# Substitutions in a minibinder against an alphaproteobacterial thioesterase-like protein

The starting design was a three-helix minibinder of 63 residues, modelled with its first two helices lying against a thioesterase-like protein from Alphaproteobacteria. All structures and binding changes were computed, and none was measured in the laboratory.

Target sequence: MPPRVPFDSGEGEVLPAWIDSNDHMNLAYYVVLFDQATDAIYDAFGMDRGYKARTNCGTFAAESHNLYEQELRLGERVRVTTLVLGVDAKRLHLAHEMHRVADGARAATQELMYLHVDLGLRRVVPWPADVRARLDAFAAAHAAAPRPDWVGRRIAMPPPR

Starting binder: DEDDEALKKEFMELMAEVNKVSSNEGDPEAKRLLAKFVQALLQRDFDLKRKVVEEAKAFFRRR

Binder Met12, Met15, Leu34, Val38 and Leu41 covered a hydrophobic patch formed by target Ala28, Tyr29, Val31 and Val32. At one side, binder Asn19 hydrogen-bonded to the target; at the other, Arg44, in the binder loop after helix 2, paired with target Asp35 and Asp39. Each variant was compared with the reference, the best design up to that point, and its substitutions were kept only if it replaced that reference.

## Asp1 to Ser, Ser22 to Ala, Phe46 to Glu

This variant and the starting reference were predicted to bind about equally well. Binder position 1 lost a marginal contact with target Arg49, position 22 had no persistent partner before or after, and position 46 only grazed target Lys52 in either form. These positions appeared peripheral.

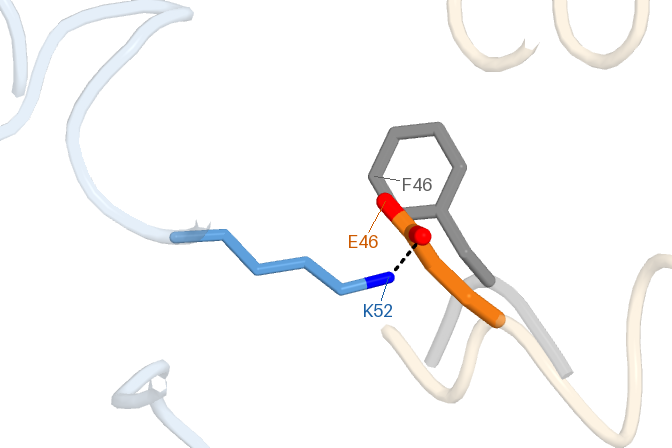
Phe46 to Glu near target Lys52, with the old side chain gray, the new one orange and target residues blue. In every panel, a dashed line is a polar contact in that particular model; the discussion ignores those that don't recur across predictions.

## Asp4 to His, Arg44 to Ser

Relative to the reference, the predicted outcome was a large loss of binding. Binder Asp4 had formed a salt bridge with target Lys52, while Arg44 had bridged to target Asp35 and Asp39 and rested against Thr38 and Tyr114. The variant could not be placed reliably, plausibly because these charge pairs were gone.

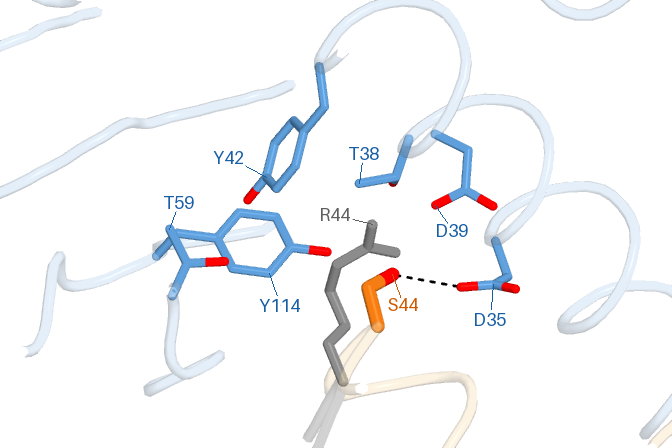
Arg44 to Ser among target Asp35, Thr38, Asp39 and Tyr114.

## Asp1 to Gln, Glu5 to Gln, Ala16 to Trp

Predicted affinity for this variant went down. In helix 1, Ala16 had made a backbone hydrogen bond to target Tyr29, whereas Trp16 lay against target Leu15, Ala17 and Trp18. Binder Met15 and Asn19 also left Tyr29 for Trp18, suggesting that the bulky indole disturbed their packing. Binder Gln5 lost the salt bridge to target Arg49, another possible cost, and position 1 remained marginal.

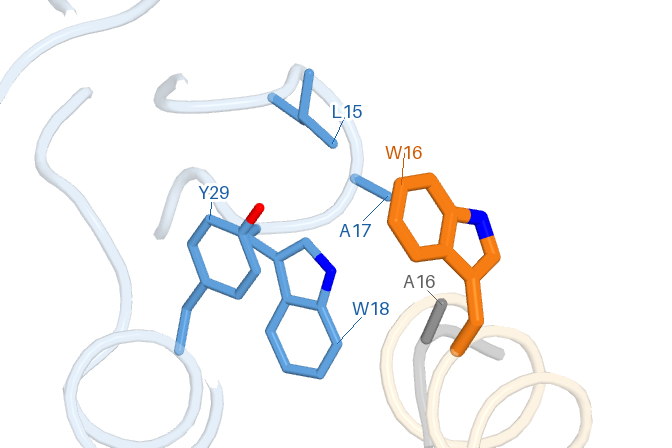
Ala16 to Trp with target Leu15, Ala17, Trp18 and Tyr29.

## Leu41 to Phe, Arg44 to Pro

Introduced into the reference, these substitutions severely impaired predicted binding. Leu41, in helix 2, had sat against target Val31, Val32 and Asp35. No dependable binding mode emerged. The larger ring may have crowded that site, while proline removed a positive charge and could have distorted the loop.

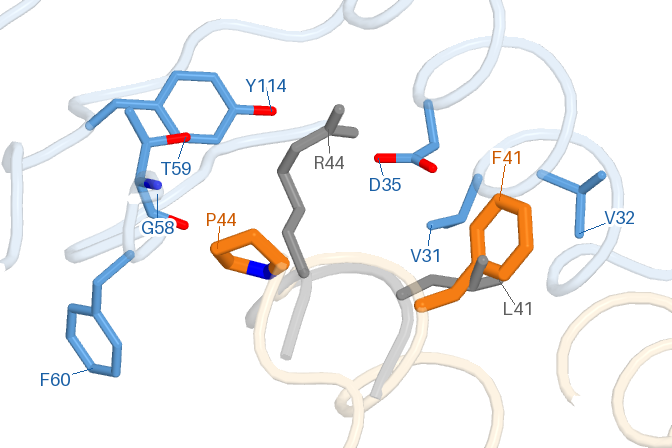
Leu41 to Phe and Arg44 to Pro with target Val31, Val32, Asp35 and Tyr114.

## Arg44 to Lys, Phe46 to Glu

Compared with the reference, this variant was predicted to bind more tightly. Binder Lys44 kept the salt bridges to target Asp35 and Asp39, lost the hydrogen bond to the Asp35 backbone and added contact with target Tyr42. Binder Gln43 gained a main-chain hydrogen bond with target Ala61, while Glu46 only brushed target Lys52. The loop may have seated better, although neither substitution was tested alone. This variant became the reference.

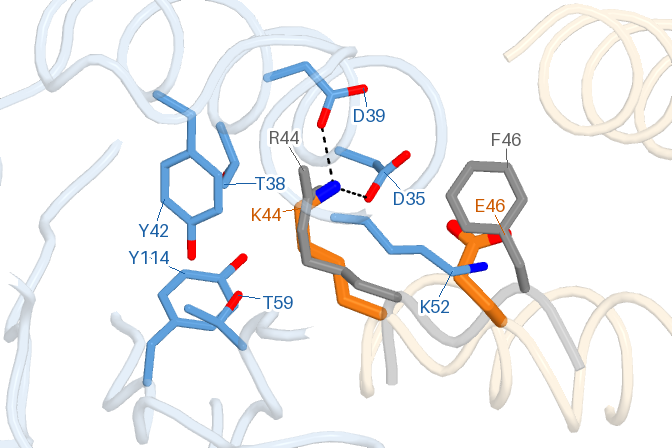
Arg44 to Lys and Phe46 to Glu with target Asp35, Asp39, Tyr42 and Lys52.

## Met15 to Ile, Leu41 to Phe

Against the new reference, the computed outcome was a large loss. Binder Met15 had covered target Ala28, Tyr29 and Val32, sharing the last with binder Leu41. The variant's placement was uncertain, but a β-branched side chain and a rigid ring may have fitted this patch poorly.

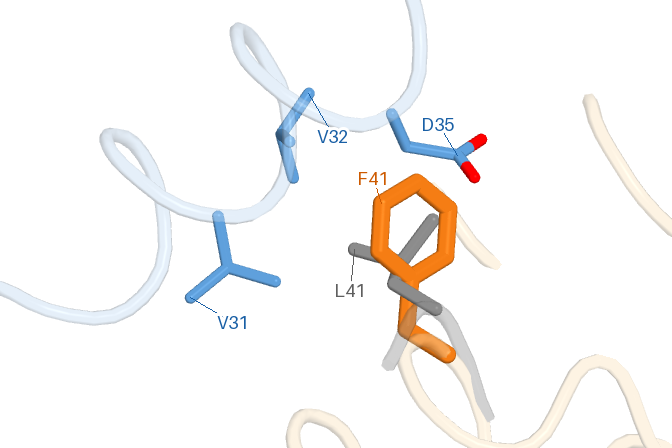
Leu41 to Phe beside target Val31, Val32 and Asp35.

## Asn19 to Ala, Ser23 to Ala, Asp47 to Glu

Predicted affinity fell sharply. In the reference, binder Asn19 hydrogen-bonded to target Asn26 and the Ala17 backbone, Ser23 touched target Asp20, and Asp47 paired with target Arg122. No reliable complex was obtained. The alanines probably left this end of helix 1 with little hold, though the longer acid at position 47 could also have contributed.

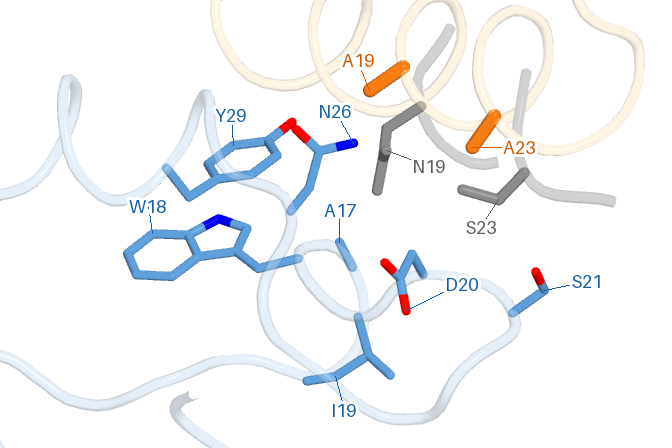
Asn19 to Ala and Ser23 to Ala with target Ala17, Asp20, Asn26 and Tyr29.

## Asp4 to Glu, Leu42 to Lys, Lys44 to Arg

Placed in the reference, these changes weakened modelled binding. Binder Glu4 failed to keep the salt bridge to target Lys52, which paired with binder Glu46 instead. Lys42 still contacted target Val31, and Arg44 retained its acidic partners but lost target Tyr42. Either lost contact, or the added positive charge at binder position 42, might have been responsible.

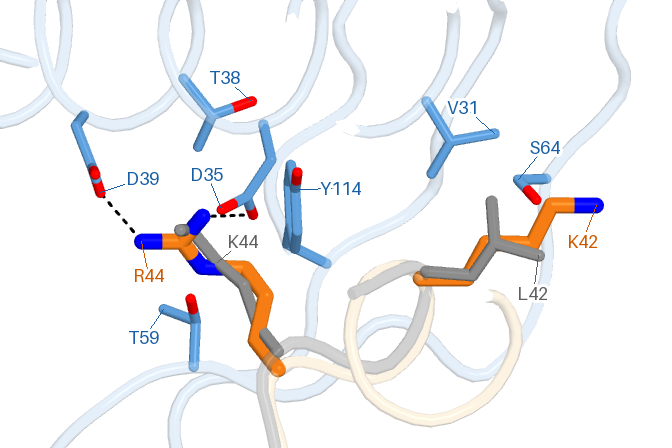
Lys44 to Arg and Leu42 to Lys with target Val31, Asp35 and Asp39.

## Lys44 to Arg, Glu46 to Met

This variant was predicted to bind more weakly than the reference. Binder Arg44 regained its hydrogen bond to the backbone of target Asp35, but contact with target Tyr42 disappeared, as did the bond between binder Gln43 and target Ala61. Met46 scarcely reached target Lys52. The loop thus seemed to return toward its starting arrangement.

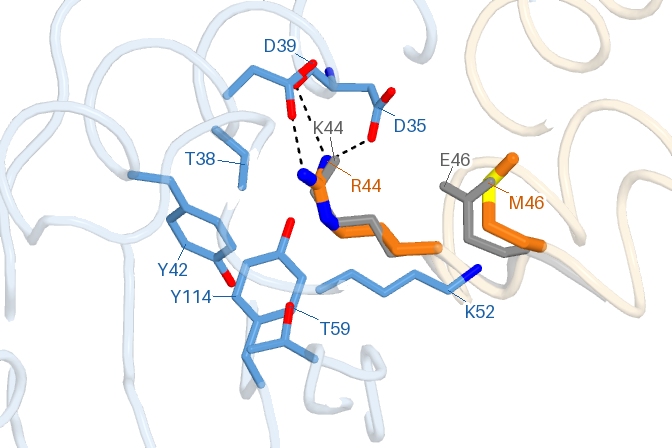
Lys44 to Arg and Glu46 to Met with target Asp35, Asp39, Tyr42 and Lys52.

## Val38 to Met, Glu46 to Asp

The predicted result for this pair was a loss relative to the reference. In helix 2, Val38 had contacted target Ala28 and Val31; the longer methionine met Leu27 and Ala28 instead. Binder Asp46 gained a salt bridge to target Lys52, and Asp45 a contact with target Phe60. These additions may not have offset the altered hydrophobic packing.

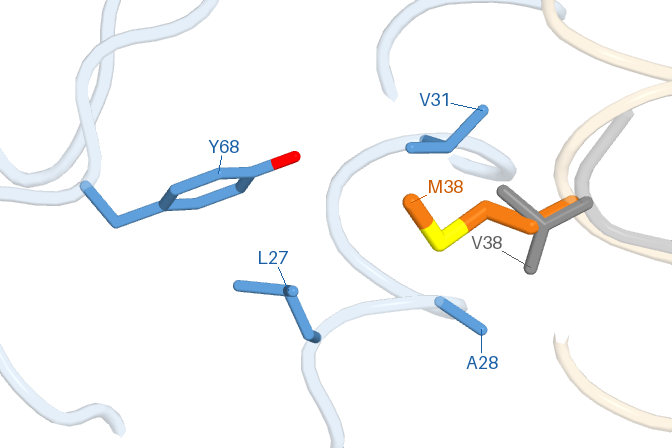
Val38 to Met with target Leu27, Ala28, Val31 and Tyr68.

## Met15 to Gln, Arg50 to Met

Computed affinity dropped steeply. Replacing Arg50 in helix 3 removed a positive charge near target Lys52, yet the variant found no well-defined position. A likely explanation was that glutamine, although close to methionine in length, brought a polar amide onto hydrophobic target Ala28, Tyr29 and Val32.

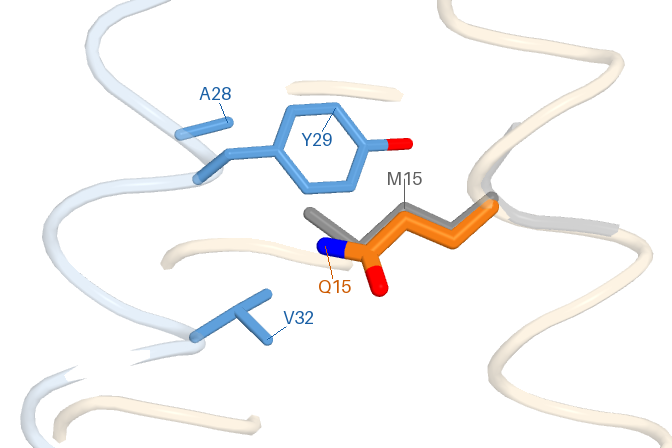
Met15 to Gln, overlaid on the reference pose, with target Ala28, Tyr29 and Val32.

## Asn19 to Phe, Ser23 to Asp

Swapped into the reference, these substitutions strengthened predicted binding. Binder Phe19 gave up the hydrogen bonds of asparagine and spread across target Ala17, Trp18, Ile19, Asp20, Asn26 and Tyr29. Binder Asp23 stayed against target Asp20 and added a hydrogen bond to the Ser21 backbone.

Elsewhere, binder Met15 and Ala16 lost their backbone hydrogen bonds to target Tyr29, and Asp45 met target Phe60. Broad aromatic packing and the new polar contact apparently outweighed the lost bonds. Both substitutions were carried into the new reference.

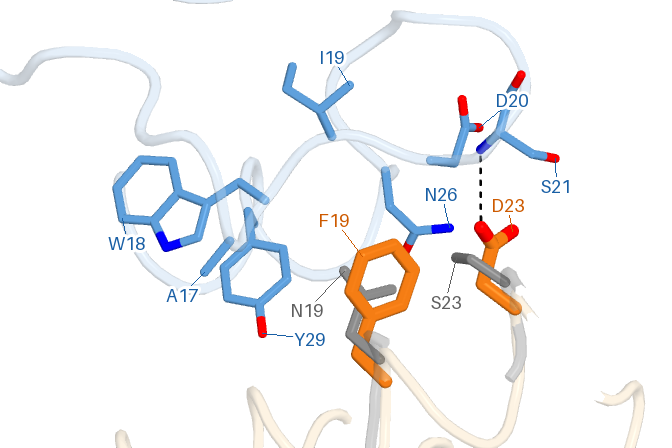
Asn19 to Phe and Ser23 to Asp with target Trp18, Asp20, Ser21, Asn26 and Tyr29.

## Asp23 to Gln, Gln43 to Tyr, Lys44 to Phe

This variant was expected to bind far more weakly than the reference. Its orientation on the target was unreliable. Phenylalanine could not reproduce the salt bridges from binder Lys44 to target Asp35 and Asp39, and the other changes may have disturbed the bonds from binder Asp23 and Gln43 to target Ser21 and Ala61.

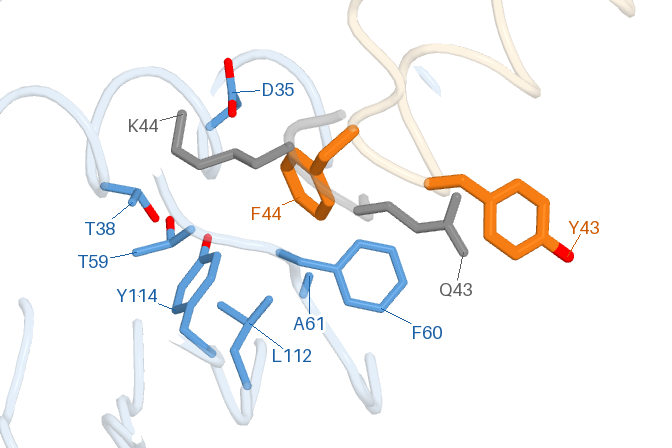
Lys44 to Phe and Gln43 to Tyr with target Asp35, Phe60, Ala61 and Tyr114.

## Lys44 to Tyr, Arg50 to Gln

The modelled outcome, set against the reference, was a loss. Binder Tyr44 occupied the lysine's site and hydrogen-bonded to target Asp39, but formed no salt bridges, while Gln50 made no lasting contact. Binder Asp47 and Lys49 newly paired with target Lys52 and Asp35, respectively. Filling the site apparently did not make up for the missing charge.

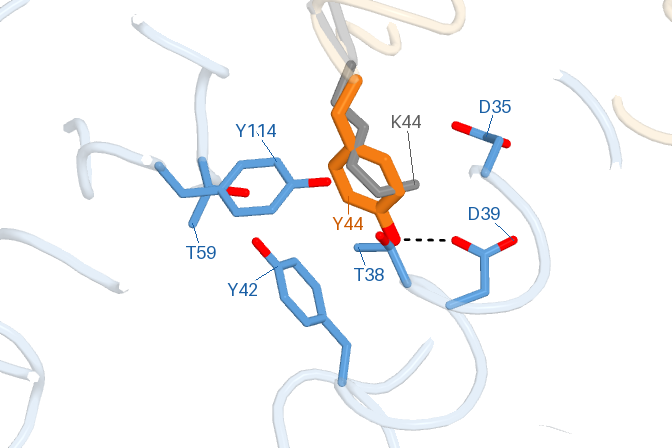
Lys44 to Tyr among target Asp35, Thr38, Asp39, Tyr42 and Tyr114.

## Phe19 to Met, Leu34 to Ile

Predicted affinity decreased greatly. Of the surface covered by binder Phe19, methionine retained only target Asn26 and Tyr29. Binder position 34 lost its faint contact with target Ala28, and Val38 separated from target Val31. The smaller footprint suggested that the broad, flat ring mattered beyond its hydrophobicity, although Ile34 may have shared responsibility.

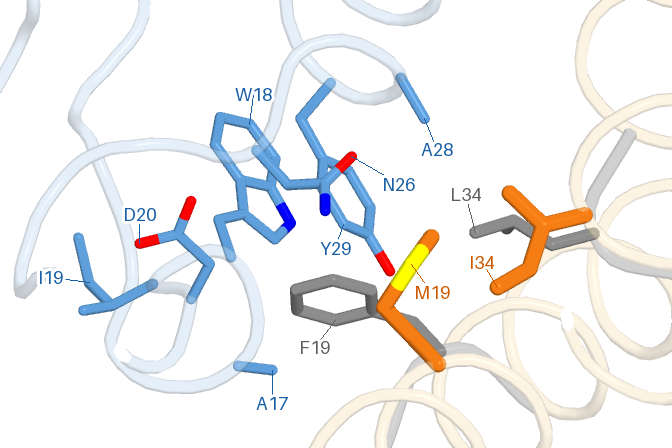
Phe19 to Met and Leu34 to Ile with target Trp18, Asn26, Ala28 and Tyr29.

## Met15 to Leu, Lys44 to Asn

In the reference background, this pair impaired predicted binding. Binder Leu15 kept target Tyr29 but lost Ala28 and Val32, and binder Val38 again left target Val31. The short, neutral Asn44 hydrogen-bonded to target Thr59 instead of pairing with the aspartates. A new salt bridge from binder Glu46 to target Lys52 seemingly did not compensate.

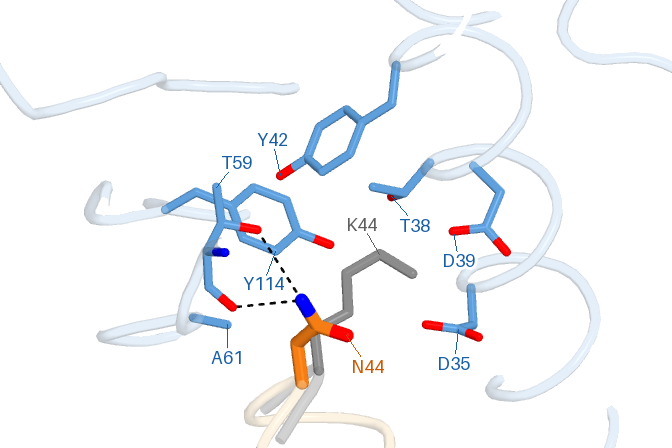
Lys44 to Asn with target Asp35, Asp39 and Thr59.

## Lys8 to Arg, Leu42 to Glu, Lys44 to Arg

This variant was predicted to bind more tightly than the reference. Glu42, in helix 2, preserved contact with target Val31 and added a hydrogen bond to Asn66 on a target strand. Binder Arg44 kept the salt bridges and traded contact with target Tyr42 for a bond to the Asp35 backbone. Arg8, like the lysine before it, lay near the similarly charged target Arg49.

Binder Asp23 gained a further hydrogen bond to target Ser21, despite approaching the charge of Asp20, and Glu46 paired with target Lys52. Because Arg44 and that pairing had also appeared in poorer variants, Glu42 was a plausible but unproven contributor. This variant became the reference.

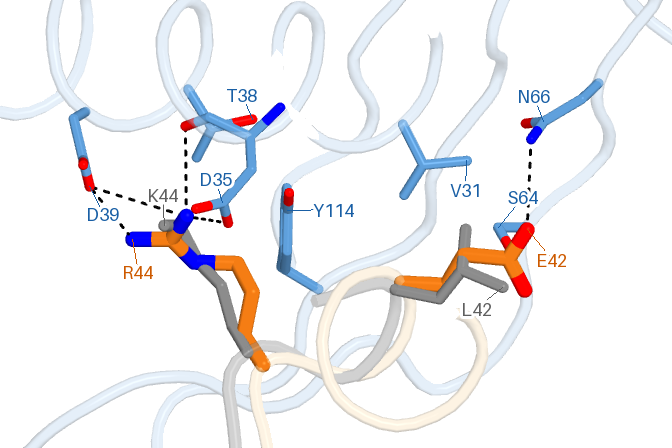
Lys44 to Arg and Leu42 to Glu with target Val31, Asp35, Asp39 and Asn66.

## The resulting design and the target's preferences

The best design overall: DEDDEALRKEFMELMAEVFKVSDNEGDPEAKRLLAKFVQALEQRDEDLKRKVVEEAKAFFRRR

It differed from the start by Lys8 to Arg, Asn19 to Phe, Ser23 to Asp, Leu42 to Glu and Phe46 to Glu. Its interface was modelled with confidence, and its predicted binding was far better than that of the starting design.

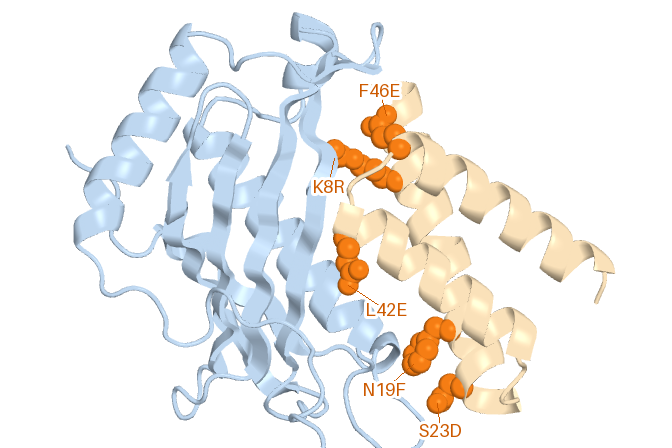
The whole complex, with the target pale blue, the binder pale orange and side chains that differ from the start as orange spheres.

Because substitutions were made in groups, preferences at single positions remained inferences. The predictions favored close aliphatic packing on target Ala28, Val31 and Val32, supplied by binder Met12, Met15, Val38 and Leu41. They favored a long, positive side chain at binder position 44, lysine or arginine depending on context, facing target Asp35 and Asp39. At binder position 19, they favored an aromatic ring spanning target Trp18, Tyr29 and the loop between them. Around these anchors, binder Asp23 and Glu42 offered hydrogen bonds to target Ser21 and Asn66, and acids at binder positions 4, 5, 46 and 47 complemented target Arg49, Lys52 and Arg122.

The predictions disfavored binders with a neutral residue at 44, a branched or polar replacement at 15, alanine or methionine at 19, or added bulk at 16, 38 or 41. New salt bridges at the rim did not rescue variants that had lost central packing or the charge at position 44.